Side-chain replacements in an antibody against a Corynebacterium ATPase

An arginine projects from a helix of the target, an ATPase from Corynebacterium, into a cluster of aspartates and a tyrosine on the starting antibody Fv. The helical surface around it mixes basic, acidic and hydrophobic side chains.

Target sequence: MESPPTEPLNPVTVERRILELSNLIAQGVKQVTDHLRSYRQADAEYDRAKARAQLAAEGKTVADREAAVELATVAERDARDVAEVAYSHVNRRVKAFEKELDAIRSIGANVRQMYSVAGRGEGA

Starting binder: VH: QVQLVQSGAEVKKPGASVKVSCKASGYDFDDPGIHWVRQAPGQGLEWMGYIDTVDGYTKYNEKFKGKATMTSDTSASTAYMELSSLRSDDTAVYYCARRKGPRLRYFAYWGQGTTVTVSS VL: DIVMTQSPSTLSASVGDRVTITCKASQSINKELAWYQQKPGKAPKLLISDANKLQSGVPSRFSGSGSGTEFTLTISSLQPDDFATYFCQQGFNSSLTFGQGTKLEIK

Every structure and binding outcome here comes from computation rather than measurement. Numbering is sequential along each chain, not by an antibody scheme, and binder residues are marked heavy or light. Each mutant is compared with the current lead, initially the starting binder.

1. The replacement is G to D at heavy position 56, and the prediction, in a word, is better. Neither residue makes steady contact with the target from this CDR-H2 position, so direct contacts do not explain the gain. Extra negative charge may suit a loop that faces target R37 and R40. This mutant becomes the current lead.

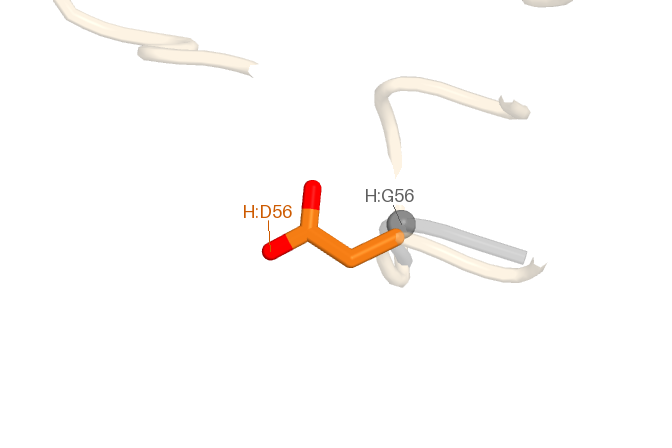
G to D at heavy position 56, with the old side chain gray and the new one orange; target residues, blue in other close-ups, are too distant to be drawn. Only one of the repeated predictions is pictured each time, with dashes for its possible hydrogen bonds; the text goes by what most predictions agree on, which may be fewer bonds.

2. In silico, D to S at heavy position 30 with S to D at light position 28 should sharply lower affinity. In the lead, heavy D30 makes a backbone hydrogen bond with target Y87, while light S28 grazes target Q54. The mutant cannot be placed reliably on the target. Losing an acid near target R92 and K95 could hurt, as could adding one near target E66, but the effects cannot be separated.

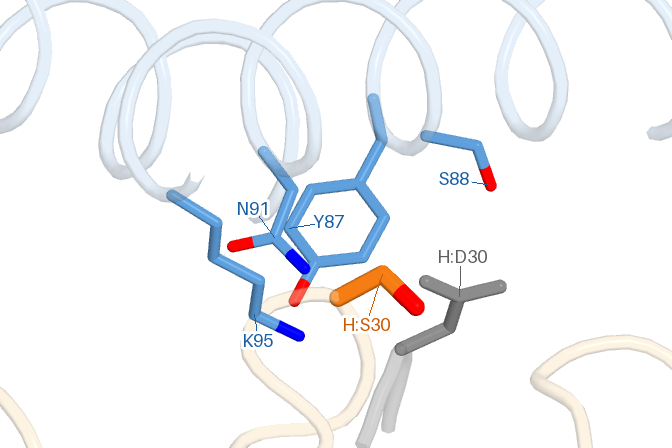
D to S at heavy position 30, laid onto the earlier pose beside target Y87, S88, N91 and K95.

3. Given D to E at heavy position 28 and D to N at heavy position 30, the binder is predicted to bind far worse. Heavy D28 lies against target K95 in the lead, close to the bond between heavy D30 and target Y87. Glutamate keeps the charge but adds length, whereas asparagine keeps the size but drops the charge. No dependable complex emerges, and either change could be responsible.

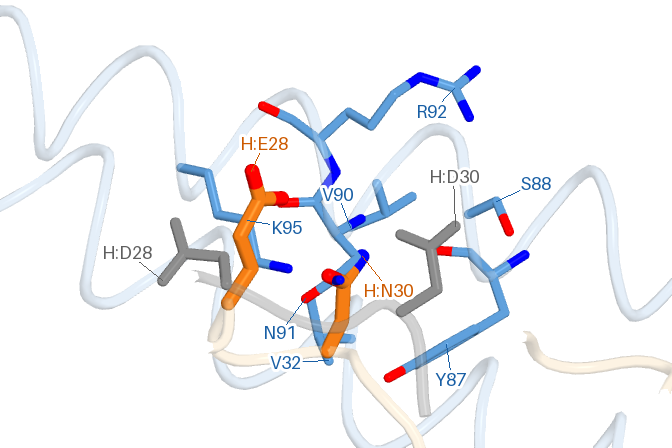
D to E at heavy position 28 and D to N at heavy position 30, overlaid on the earlier pose near target Y87, R92 and K95.

4. As a variant of the current lead, Y to E at heavy position 57 is computed to be a much weaker binder. The tyrosine rests against target R40, and aromatic rings are good partners for arginine's flat guanidinium group. Glutamate offers an opposite charge, yet the binding geometry becomes uncertain. Charge apparently cannot substitute for the tyrosine's packing.

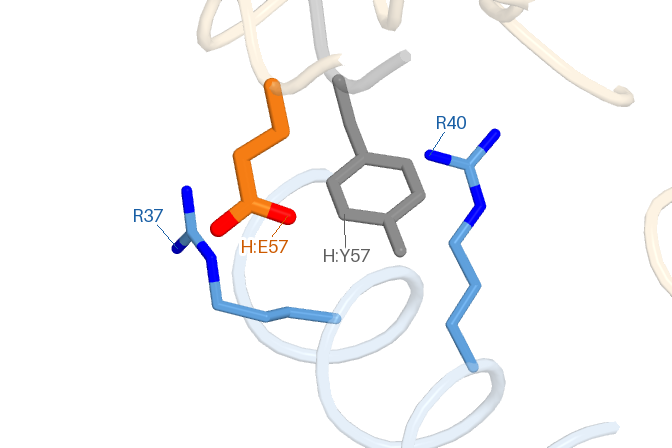
Y to E at heavy position 57, with target R37 and R40.

5. In the mutant with D to K at heavy position 30, predicted recognition of the target is far poorer. The lead's backbone hydrogen bond to target Y87 gives way to an unsettled complex. Lysine is longer and brings positive charge toward target R92 and K95. Every mutant so far that removes heavy D30 fares badly, suggesting that this basic patch prefers an acid, though only this one isolates the position.

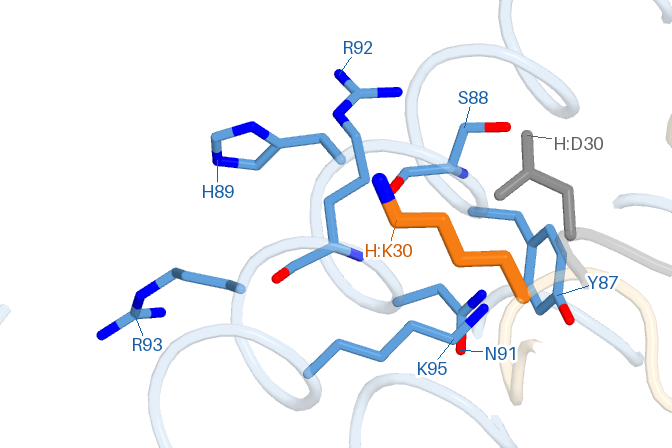
D to K at heavy position 30, laid onto the earlier pose near target Y87, R92, R93 and K95.

6. With Y to S at heavy position 57, the binder is expected to bind much less tightly. Where tyrosine leans on target R40, the short serine makes no lasting contact. Target R40 also exchanges its salt bridge with heavy D55 for one with heavy D31 and comes near the like-charged heavy R99. The tyrosine may therefore help hold this arginine among favorable partners.

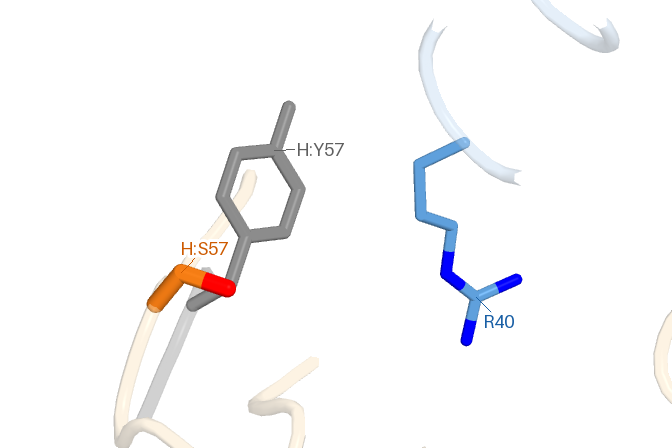
Y to S at heavy position 57, with target R40.

7. For E to Y at light position 32, the prediction in brief is far worse. Light E32 forms a salt bridge with target K50, which a neutral tyrosine cannot reproduce. The bulky ring may also fit poorly here. With no trustworthy arrangement for the mutant, the contributions of charge and size remain unresolved.

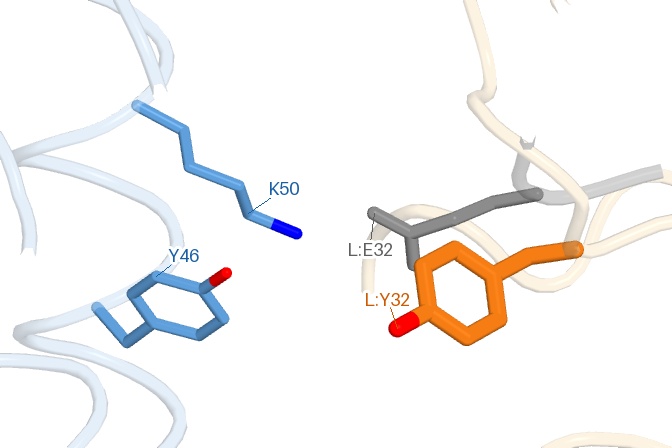
E to Y at light position 32, with target Y46 and K50.

8. By computation, N to S at light position 30 should leave affinity about the same. The asparagine sits against target E66, while the smaller serine only brushes target E66 and E70. That packing seems to contribute little, and the lead keeps its asparagine.

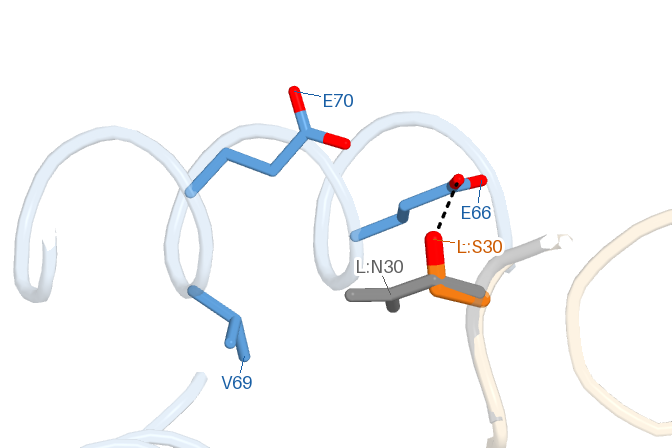
N to S at light position 30, with target E66, V69 and E70.

9. If the binder receives Y to F at heavy position 57 and S to T at light position 28, it is expected to bind far worse. Phenylalanine retains the ring that meets target R40 but lacks the hydroxyl. Threonine adds a branch where light S28 skims target Q54. Both replacements are conservative, yet the mutant has no well-defined placement, and neither can be blamed alone.

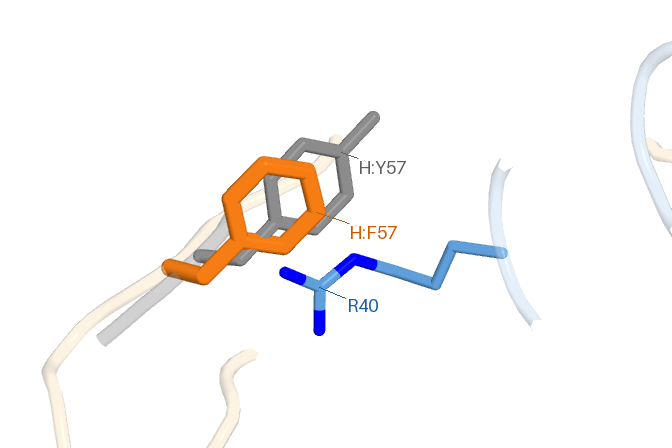
Y to F at heavy position 57, overlaid on the earlier pose beside target R40.

10. The variant carrying G to S at heavy position 33 and R to K at heavy position 99 is a stronger predicted binder. Neither position steadily touches the target before or after. The new contacts appear at target Q54, which gains a hydrogen bond with light Q27, a backbone hydrogen bond with light S28 and packing from light F92. The pair may adjust how the Fv sits, although their separate roles are unknown. Both pass into the current lead.

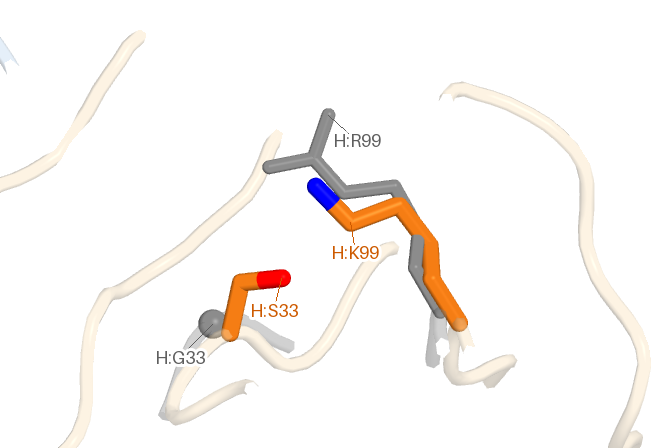
G to S at heavy position 33 and R to K at heavy position 99, with no target residue near enough to draw.

11. In the mutant combining D to G at heavy position 55 with N to I at light position 30, modelled recognition is poorer. Heavy D55 forms salt bridges with target R37 and R40, whereas glycine merely grazes target T33. Target R40 now meets heavy D31, heavy Y50 and the like-charged heavy K99. Heavy V54 loses its packing against target V32 and L36, as does heavy P102 against target Y87. Light I30 meets target E66 more fully than asparagine does, so the missing aspartate is the likelier cause, though it is not tested alone.

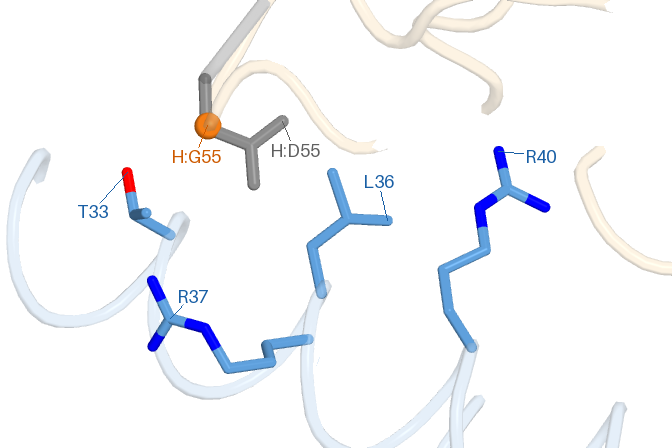
D to G at heavy position 55, with target T33, L36, R37 and R40.

12. With F to Q at light position 92, the binder is expected to bind about as tightly. The backbone hydrogen bond to target K50 survives, but the ring's packing against target K50 and Q54 disappears, along with the salt bridge from light E32 to target K50. New contacts from light S28 and N30 to target E66 may compensate. Since that salt bridge can go at no net cost, size may matter in mutant 7. The lead is unchanged.

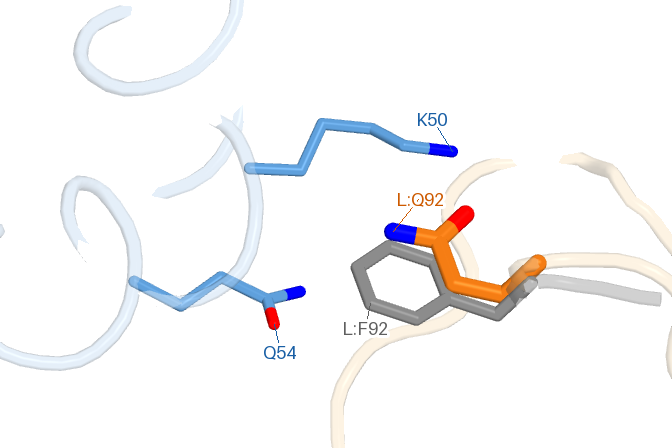
F to Q at light position 92, with target K50 and Q54.

13. N to S at light position 30 returns on the newer lead, and the one-word prediction is neutral. Both residues make only glancing contact with target E66. Light S67 gains a hydrogen bond to that glutamate, while light E32 loses its salt bridge to target K50. Serine thus appears tolerated in both backgrounds, but it is not carried forward.

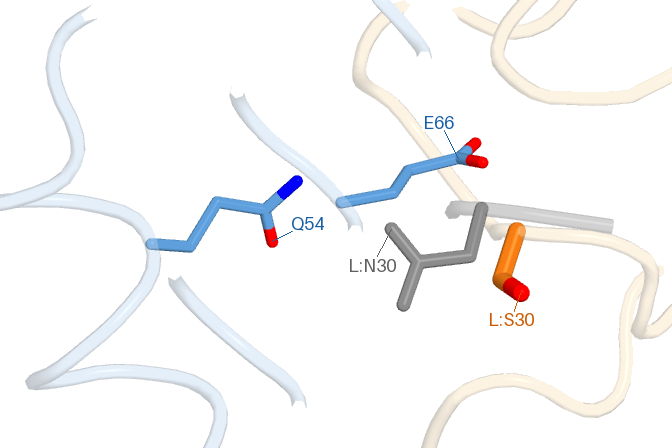
N to S at light position 30, with target Q54 and E66.

14. In silico, G to R at heavy position 101 should raise affinity. Glycine has no steady target contact at this CDR-H3 position, but arginine lies along target E84 and forms a salt bridge with it. Heavy R103 also gains a backbone hydrogen bond to target E84, while light S94 loses one to target D47. Pairing a long, positive side chain with the acid plausibly outweighs that loss. This mutant becomes the current lead.

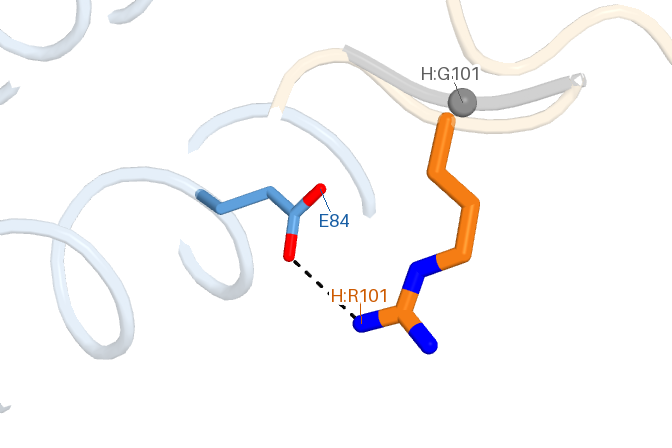
G to R at heavy position 101, with target E84.

15. Given S to A at light position 28, the binder is predicted to bind much as before. Alanine preserves the backbone hydrogen bond to target Q54, which suggests that the serine hydroxyl is dispensable. The lead retains serine.

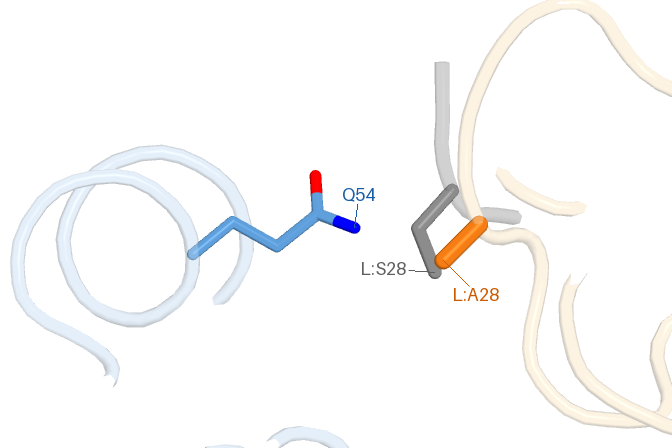
S to A at light position 28, with target Q54.

16. As a variant of the current lead, R to Y at heavy position 103 with N to K at light position 30 is a weaker predicted binder. Tyrosine keeps the backbone hydrogen bond to target Y39 and the packing against target R80 and E84. It removes a like charge near target R80 but gives up the salt bridge and backbone hydrogen bond to target E84. Light K30 still rests on target E66 and adds a salt bridge to target E70. Among other shifts, light E32 loses its bridge to target K50, and heavy R101 approaches the like-charged target R92. A looser hold on target E84 may explain the decline, but neither replacement is isolated.

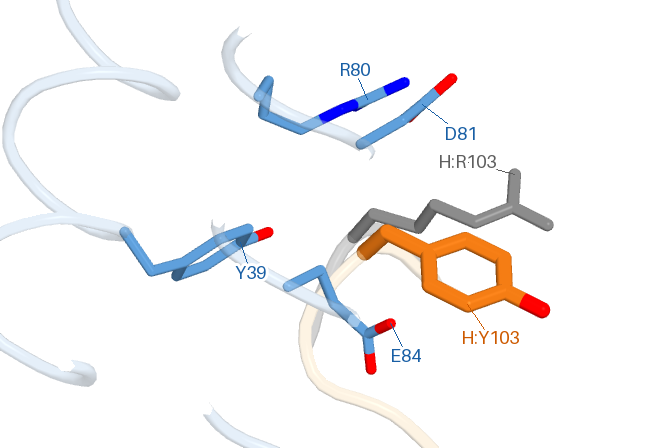
R to Y at heavy position 103, with target Y39, R80, D81 and E84.

17. In the mutant with R to N at heavy position 101, computed recognition is poorer. The short, neutral asparagine scarcely reaches target E84, so the arginine's packing and salt bridge are lost. Heavy R103 also loses its backbone hydrogen bond to target E84, and light N30 its packing against target E66. Arginine outranks both glycine and asparagine here, probably because it combines reach with positive charge.

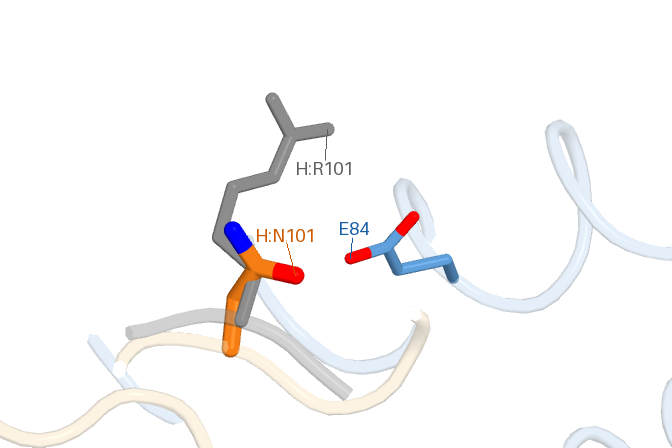
R to N at heavy position 101, with target E84.

The best design overall is mutant 14, which carries G to S at position 33, G to D at position 56, R to K at position 99 and G to R at position 101, all in the heavy chain. It is predicted to bind far better than the starting binder, and its interface is modelled with confidence.

Final binder: VH: QVQLVQSGAEVKKPGASVKVSCKASGYDFDDPSIHWVRQAPGQGLEWMGYIDTVDDYTKYNEKFKGKATMTSDTSASTAYMELSSLRSDDTAVYYCARKKRPRLRYFAYWGQGTTVTVSS VL: DIVMTQSPSTLSASVGDRVTITCKASQSINKELAWYQQKPGKAPKLLISDANKLQSGVPSRFSGSGSGTEFTLTISSLQPDDFATYFCQQGFNSSLTFGQGTKLEIK

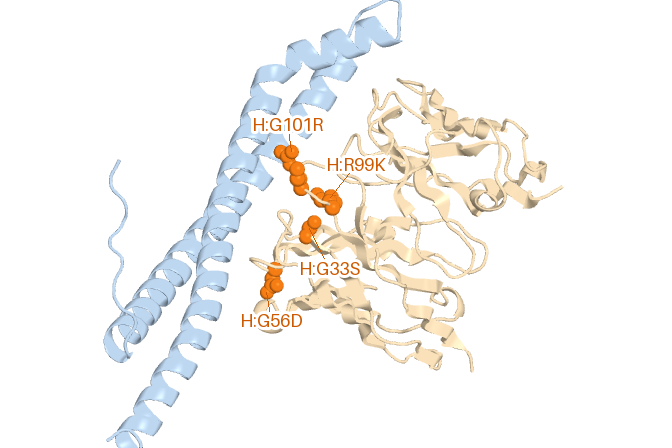
The whole final complex, with the target pale blue, the binder pale orange and the side chains that differ from the start as orange spheres.

The predictions favor a binder that matches this target's charges patch by patch. Acids at heavy positions 52 and 55 meet the region of target R37 and R40, with tyrosine at heavy position 57 alongside, and heavy D30 pairs with target R92. Arginines at heavy positions 101 and 103 engage target E84, while heavy R105 pairs with target D43 and D47. Compact nonpolar residues, heavy P32, V54 and P102, cover target V32, L36, Y39 and Y87. These nonpolar residues, like heavy D52 and R105, are never replaced, so their roles rest on modelled contacts alone. Away from direct contact, the predictions also favor heavy D56 and the pair of heavy S33 and K99.

The light chain meets target K50, Q54 and E66 and appears more forgiving, accepting alanine at position 28, serine at 30 or glutamine at 92, though not tyrosine at 32. In the heavy chain, the predictions argue against lysine at position 30, glutamate or serine at 57, and a short neutral residue at 101. Less directly, the paired replacements caution against giving up heavy D55 or R103, and against even conservative changes to heavy D30 or Y57.